# A nanobody against a signal recognition particle protein, change by change

Our target was a signal recognition particle protein from Hyphomicrobiales.

Target sequence: MNKLVMIGMTFLLLGANAQAQDFEMMQLAQNLGDVLASEEPCGLTYDQDAIAAFIADKVPADDMGFNSDLSTMTMGASYMFANMSGSQKTAHCAQTERVAKSYGFIQ

Starting nanobody, numbered sequentially along the chain: QVQLQESGGGLVQAGGSLRLSCAASGSFSIILLMDWDRQAPGKQRELVATITDDGDTKYADSVKGRFTISRDNAKNTVYLQMNSLKPEDTAVYYCNALVVSPGMSYGKYWGQGTQVTVSS

Structure prediction before any mutation:
């Protein structure tokens, strides 16, 4: 079974496939926003062409709201980072590096 | 968990006014930002107005000077005052909020929407 079928089961209580896509895109915006917001504070340097390629691959061309959602989620991520302890920041940045590698933003 | 409840929608003649409300309830530490979005039939969702926890606002060009967003932090409620309404403002209006929850998590929550219909 593909992911679309599994997502359809998840949203039976919430209704339409449009709601499933909105949830997936919001989750993507949140995950990406966290990784992007953490670049400078974690001392990372991302490949800008790789970020553009990631968005082109993952975000439908007709999703006109994604950039606004990404900007909002980046704000949330920056707020959370600023409120972390030093040990929490260390752990967060270690994980961010792993995720950024997985996204192809760094080697 | 956070729930958003919109109210204040309805049918109004062009040139008229409506005031939308959106009340947030549930378990949260802070609401960093609250938005009003709208979606007309067959169109994509459009950001209408934004207000941050410290009161900064932004508006879509199509509503500037006619709509005012405001926020009552004590009631966890955001308002959209809509004046000089036009048929083009007809849409379902959705409240949404960027919320920090206890336990160091954050997310965006949406209400179910309220219909605004502006007759010519």
């Amino acid at each position: 079974m593909n992911k679309l079928v599994m997502i359809g089961m998840t949203f039976l209580l919430l209704g339409a496939n449009a709601q499933a896509q909105d949830f997936e895109m919001m989750q993507l915006a949140q995950n990406l926003g966290d990784v992007l917001a953490s670049e400078e504070p974690c001392g990372l340097t991302y490949d800008q062409d790789a970020i553009a390629a990631f968005i082109a691959d993952k975000v439908p061309a007709d999703d006109m709201g994604f950039n606004s959602d990404l900007s909002t989620m980046t704000m949330g991520a920056s707020y959370m980072f600023a409120n972390m302890s030093g040990s929490q920041k260390t752990a967060h940045c270690a994980q961010t590096e792993r995720v950024a590698k997985s996204y192809g933003f760094i080697q | 968990q956070v729930q958003l409840q919109e109210s204040g929608g309805g049918l109004v003649q062009a040139g008229g006014s409506l005031r939308l409300s959106c009340a947030a309830s549930g378990s949260f530490s802070i609401i960093l930002l609250m938005d009003w979005d709208r979606q007309a039939p067959g169109k994509q969702r459009e950001l209408v107005a934004t207000i941050t926890d410290d009161g900064d606002t932004k508006y879509a060009d199509s509503v500037k000077g006619r709509f005012t967003i405001s926020r009552d932090n004590a009631k966890n409620t955001v308002y959209l005052q809509m004046n000089s309404l036009k048929p083009e403002d007809t849409a379902v209006y959705y409240c949404n909020a960027l919320v920090v929850s206890p336990g160091m998590s954050y997310g965006k929550y949406w209400g179910q929407g309220t219909q605004v219909t502006v007759s010519s």

Every structure and every effect on binding you will meet here was computed, not measured in an experiment.

## 1. L33R/L98F

We begin with L33R/L98F, which came out behind the starting design in the prediction. The nanobody's L33, in CDR1, had rested against the target's M75, and its L98, in CDR3, against T72 and M75. A charged arginine and a bulky ring may have crowded that shared patch, but the candidate could not be placed reliably, so we kept the start as the working design.

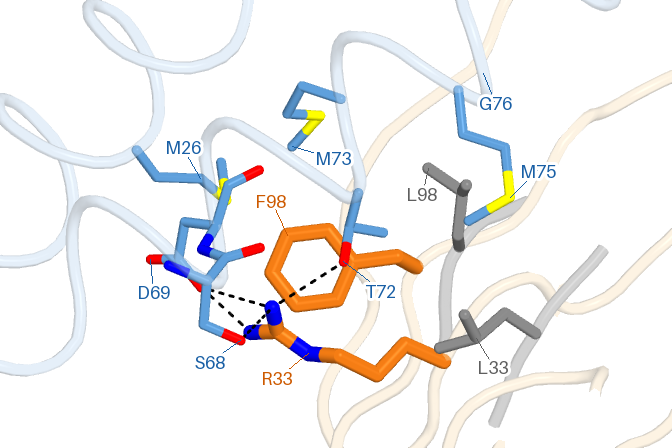
L33R/L98F near the target's T72 and M75, with old side chains in gray, new ones in orange and target residues in blue. Each close-up shows one of several predicted models, with close polar atoms joined by dashes; only those that persist from model to model count as bonds in the text.

## 2. L98H/M104L

The prediction put L98H/M104L far behind, and the working design stayed. Histidine brought a polar ring to where leucine had met the target's T72 and M75. Further along CDR3, leucine replaced a flexible methionine lying against the target's M80 and M84. Either could have spoiled a hydrophobic fit, though no dependable pose emerged to tell us.

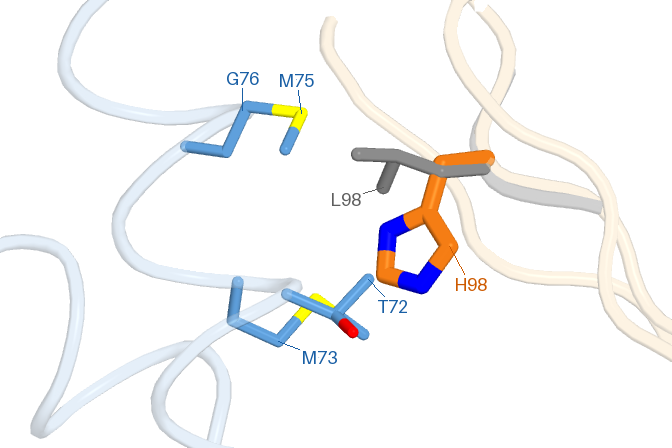
L98H, overlaid on the earlier pose, beside the target's T72, M75 and G76.

## 3. L32S/V100Y

L32S/V100Y also came out far behind in the prediction. Notice that both original residues touched the target's Y79: L32 from CDR1, and V100 from CDR3, which reached M80 as well. Serine took hydrophobic surface from one position while tyrosine added bulk at the other. With the placement uncertain, we could not separate their effects.

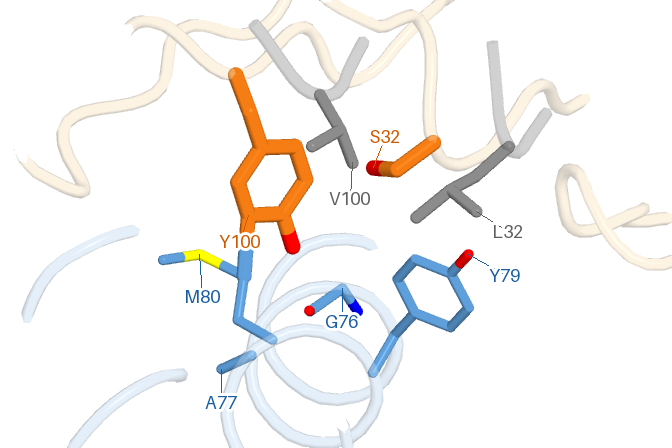
L32S/V100Y with the target's G76, A77, Y79 and M80.

## 4. G107A

With G107A, the prediction came out about level. This CDR3 glycine had only grazed the target's M73, and alanine made no lasting contact. The extra methyl group seemed tolerated but had little to offer, so the working design kept glycine.

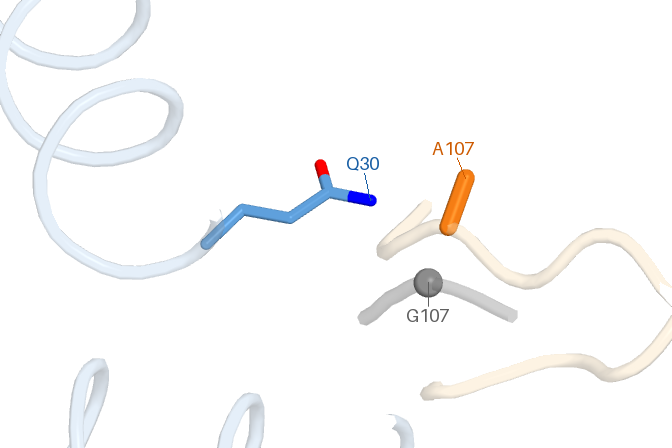
G107A shown with the target's Q30.

## 5. L32R/L98I/Y106F

Next came L32R/L98I/Y106F, far behind in the prediction and without a trustworthy pose. The nanobody's Y106, in CDR3, had lain across the target's Q30, M73, G76, A77 and M80, with a backbone hydrogen bond to Q30. Phenylalanine kept the ring and dropped only the hydroxyl. But a charge also arrived beside the target's Y79, and the branching changed at position 98, so this did not show that the hydroxyl mattered.

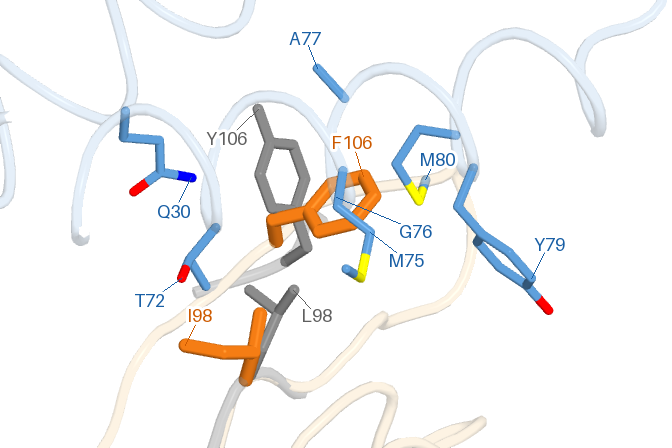
L98I and Y106F, overlaid on the earlier pose, with the target's Q30, T72, M75 and M80.

## 6. L32H/K108N

L32H/K108N left us far behind in the prediction. The nanobody's K108, in CDR3, had formed a salt bridge with the target's D69 and leaned on M26. Short, neutral asparagine could form no salt bridge, and histidine made the partner of the target's Y79 more polar. Both were plausible costs, but the modelled complex was too uncertain to confirm them.

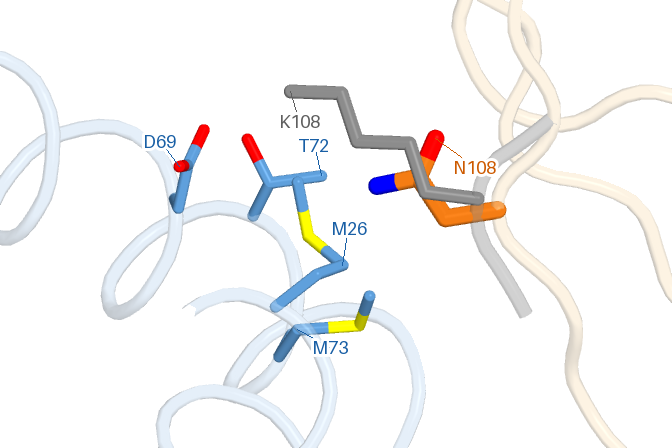
K108N, overlaid on the earlier pose, near the target's M26 and D69.

## 7. V100Q

On its own, V100Q came out behind in the prediction, with no settled pose. Here we could pin the loss on one change. Valine had offered a nonpolar surface to the target's Y79 and M80, and glutamine put a polar amide there. The likely lesson was that this patch preferred a hydrophobic partner.

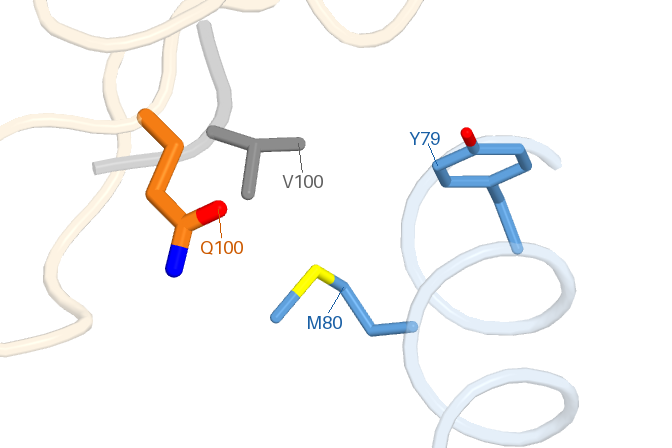
V100Q beside the target's Y79 and M80.

## 8. L98S/V100M/Y106L

In the prediction, L98S/V100M/Y106L came out far behind. Methionine kept position 100 hydrophobic, but serine removed most of the side chain that had covered the target's T72 and M75, and leucine replaced the broad ring over G76 and A77. Thinning CDR3 in this way may explain why no convincing placement was found.

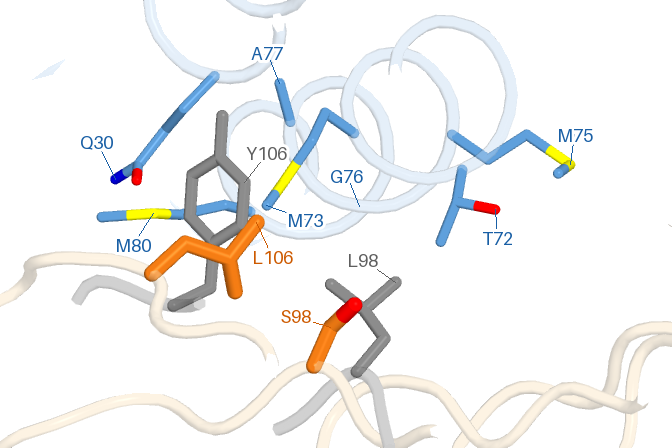
L98S and Y106L with the target's T72, M75, G76, A77 and M80.

## 9. I30P/L33V/Y106L

I30P/L33V/Y106L finished far behind too, its predicted position unresolved. In CDR1, I30 had touched the target's Y79, and L33 had touched M75. Proline restricts a backbone and valine has less reach than leucine, so the loop may have fitted less well. The ring at position 106 was also gone again, which kept us from blaming CDR1 alone.

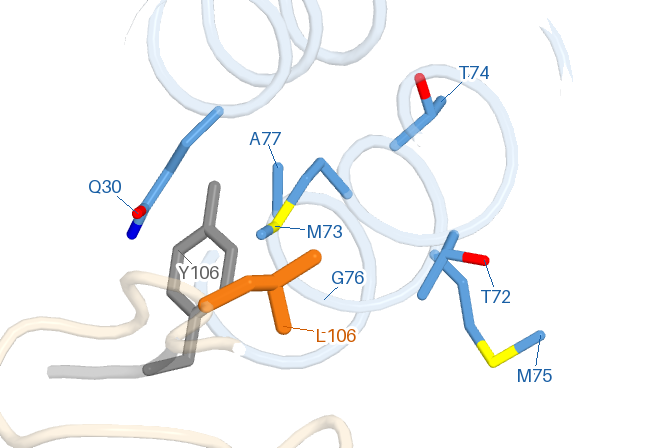
Y106L, overlaid on the earlier pose, near the target's Q30, M73, G76 and A77.

## 10. Y106D/K108T

Y106D/K108T came out far behind in the prediction and gave no reliable complex. Think about the charges. Aspartate put a negative group where tyrosine had covered a largely nonpolar surface, while threonine removed the positive partner of the target's D69. That probably suited neither patch. Our working design was still the starting one.

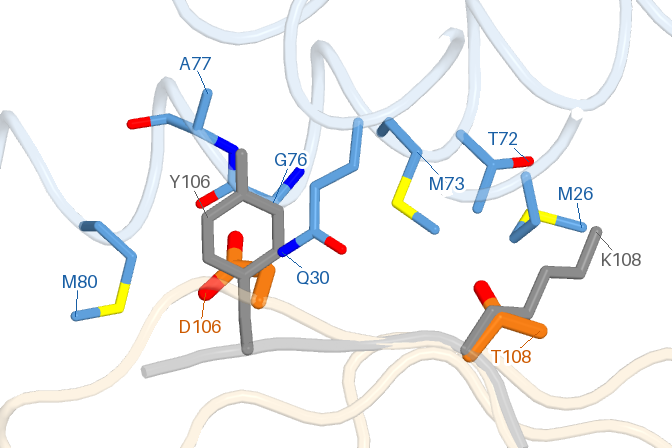
Y106D/K108T, overlaid on the earlier pose, with the target's M26, Q30, M73 and M80.

## 11. L33K

L33K came out ahead in the prediction and became the working design. Leucine had touched only the target's M75. Lysine kept that contact, packed against T72 and hydrogen-bonded to it. A slender carbon chain with a polar tip seemed well suited to a methionine next to a threonine, even though the nanobody's framework residue R45 lost its salt bridge to the target's D69. Remember that arginine had been tried here only alongside L98F, so the two were never compared fairly.

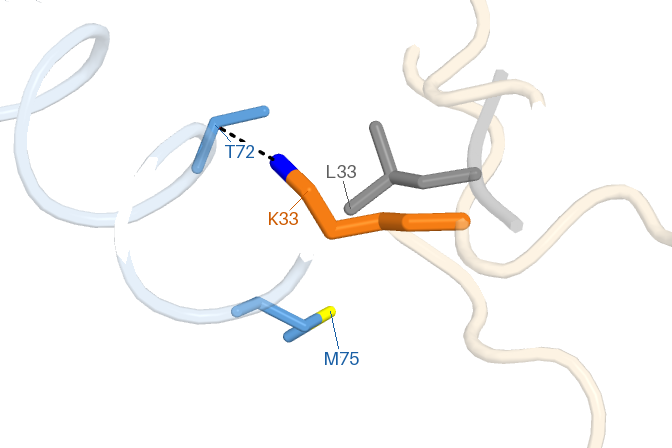
L33K beside the target's T72 and M75.

## 12. V100W/M104H

Added to that design, V100W/M104H came out far behind in the prediction and was dropped. V100 had touched the target's Y79 and M80, and M104 also lay against M80. Two rings introduced around the same methionine might have been hard to accommodate in this setting. Without a credible pose, that remained a guess about the pair.

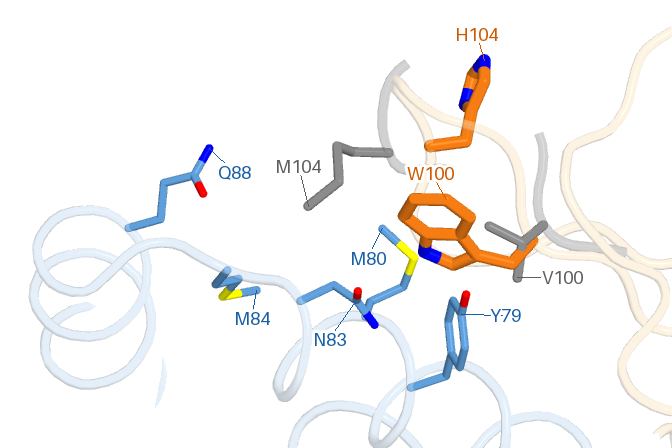
V100W/M104H, overlaid on the earlier pose, with the target's Y79, M80, N83 and M84.

## 13. S105I/Y106K

The prediction placed S105I/Y106K far behind the working design. S105, in CDR3, had merely brushed the target's M80, whereas Y106 had spread over the helical surface around G76 and A77. Those small target residues leave room for a flat ring, and a charged, flexible lysine was probably a poor substitute. The pose was doubtful, however, and isoleucine may have contributed.

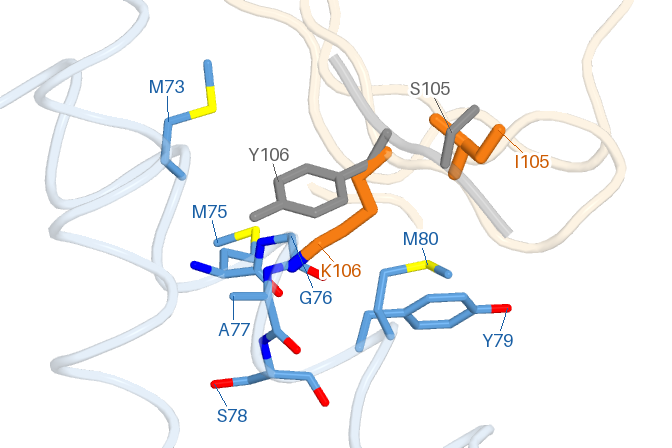
S105I/Y106K, overlaid on the earlier pose, near the target's G76, A77 and M80.

## 14. L98Y/K108I

With L98Y/K108I we again came out far behind in the prediction. In the working design, L98 nestled against the target's T72, M75 and G76, where tyrosine may have been too large. Isoleucine also gave up the salt bridge from K108 to the target's D69. No firm placement showed whether anything replaced it.

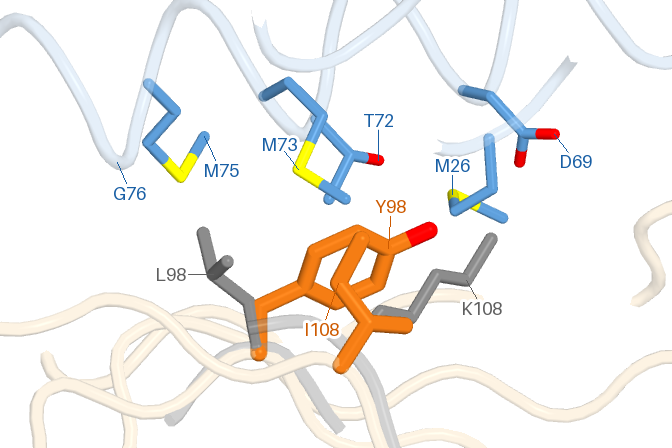
L98Y/K108I, overlaid on the earlier pose, with the target's D69, T72, M75 and G76.

## 15. K33L/L98Y/Y106V

K33L/L98Y/Y106V came out far behind, with no clear predicted pose. Going back to leucine at position 33 removed the side chain that had hydrogen-bonded to the target's T72, reversing a change we knew the prediction favored. Position 98 grew and position 106 shrank, which may also have upset the fit of CDR3 around the target's G76.

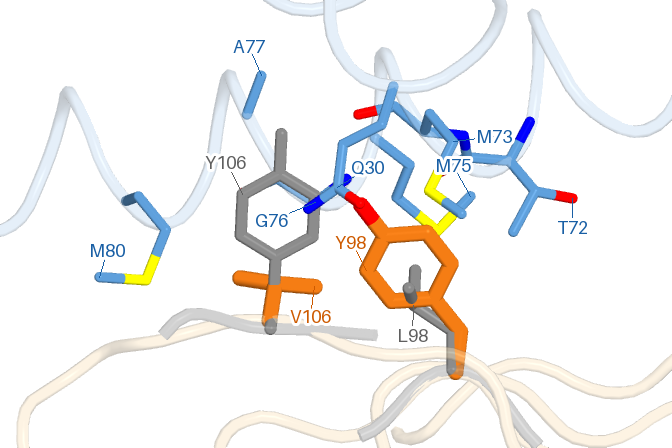
L98Y and Y106V, overlaid on the earlier pose, with the target's T72, M75, G76 and M80.

## 16. I30G/K33P/K108M

For I30G/K33P/K108M, the prediction was again far behind, and the working design stood. Glycine removed the side chain touching the target's Y79, proline could not supply lysine's hydrogen bond to T72, and methionine had no charge to pair with D69. Glycine and proline may also have reshaped CDR1, but the placement was too unsure to say.

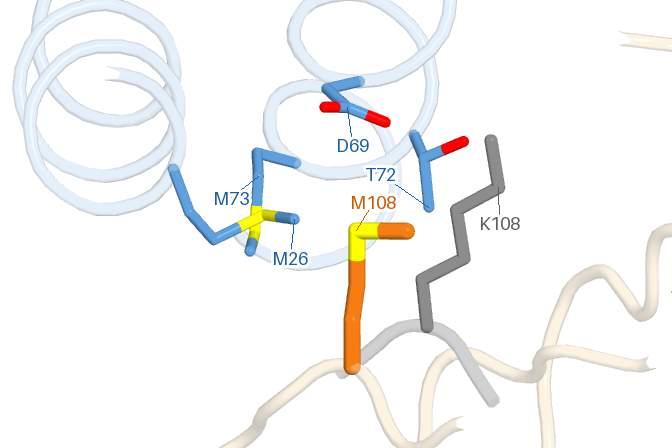
K108M near the target's M26, D69, T72 and M73.

## 17. I30K/V100W/K108L

I30K/V100W/K108L came out ahead in the prediction, and we carried all three changes forward. Tryptophan kept valine's contacts with the target's Y79 and M80 and extended to N83. Leucine traded the salt bridge with D69 for packing against the target's M26, T72 and M73. Lysine at position 30 only skimmed Y79, where isoleucine had packed.

The nanobody also shifted on the target. Its R45 regained the salt bridge to D69, while its M104 no longer packed against M80 and its Y106 lost both the backbone hydrogen bond and the packing with Q30.

Wider hydrophobic coverage, with D69 still paired, could explain the gain. But recall that V100W, and other nonpolar residues at position 108, had come out far behind in different company. The credit belonged to the combination.

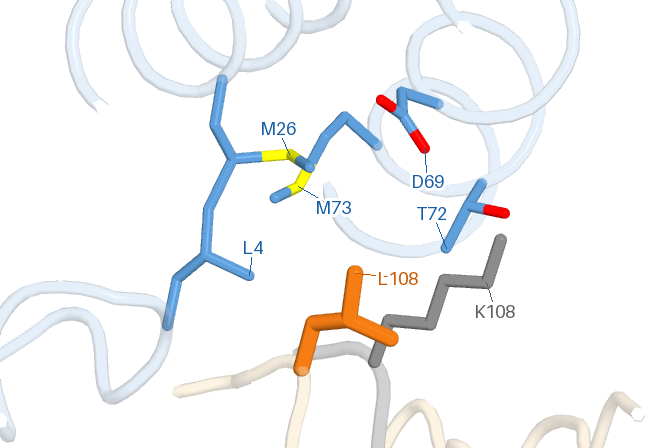
K108L with the target's M26, D69, T72 and M73.

## 18. G103S/M104H

G103S/M104H came out ahead in the prediction and became the working design. Neither glycine nor serine at CDR3 position 103 held a steady contact. M104 had by now lain against the target's N83 and M84, whereas histidine only brushed M80. Elsewhere, the nanobody's framework residue Q44 recovered a hydrogen bond to the backbone of the target's D62.

The local contacts did not explain the improvement, although the loop may have settled differently. M104H had also been part of candidate 12, so once more the surrounding residues seemed to matter.

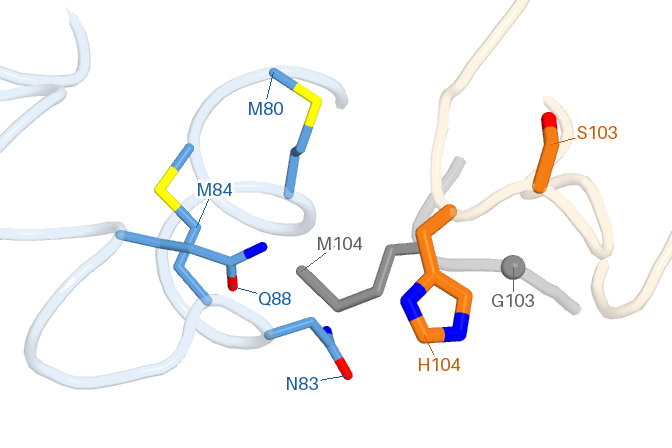
G103S/M104H near the target's M80, N83 and M84.

## What the predictions favored for this target

The best design overall was candidate 18, carrying I30K/L33K/V100W/G103S/M104H/K108L. It came out far ahead of the start in the prediction, with moderate confidence in its modelled interface.

Final sequence: QVQLQESGGGLVQAGGSLRLSCAASGSFSKILKMDWDRQAPGKQRELVATITDDGDTKYADSVKGRFTISRDNAKNTVYLQMNSLKPEDTAVYYCNALVWSPSHSYGLYWGQGTQVTVSS

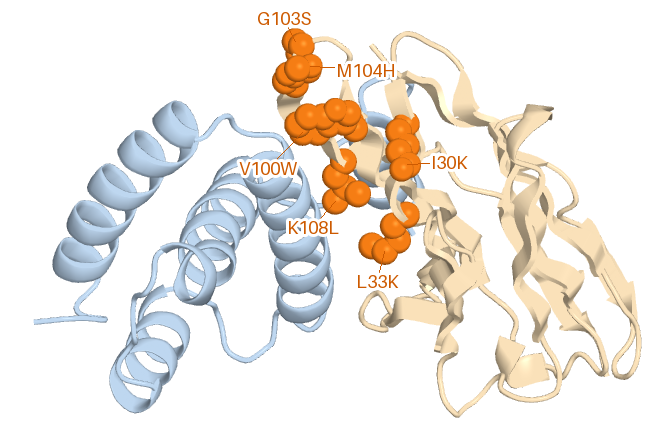
The whole final complex, with the target in pale blue, the nanobody in pale orange and side chains that differ from the start as orange spheres.

So what should you take away? The predictions favored hydrophobic coverage of the target's helical surface from T72 to N83, together with M26. On the nanobody, that meant leucine at 98 against the target's T72, M75 and G76, and a flat aromatic ring at 106 over G76, A77 and M80. In the best combination, it also meant leucine at 32 and tryptophan at 100 against the target's Y79, and leucine at 108 against M26, T72 and M73.

Polar groups were favored where they had a partner. The nanobody's K33, the only gain isolated to one change, hydrogen-bonded to the target's T72 while packing against M75. From the framework, R45 paired with the target's D69, and Q44 met the loop at D62 and M64.

As for what to avoid, the predictions argued directly against polar glutamine at position 100. Every candidate that replaced the nanobody's L32, L98 or Y106 also came out behind, though always with other changes present. On that evidence, the predictions favored leaving those three in place and judging changes at 100, 104 and 108 together with their neighbors.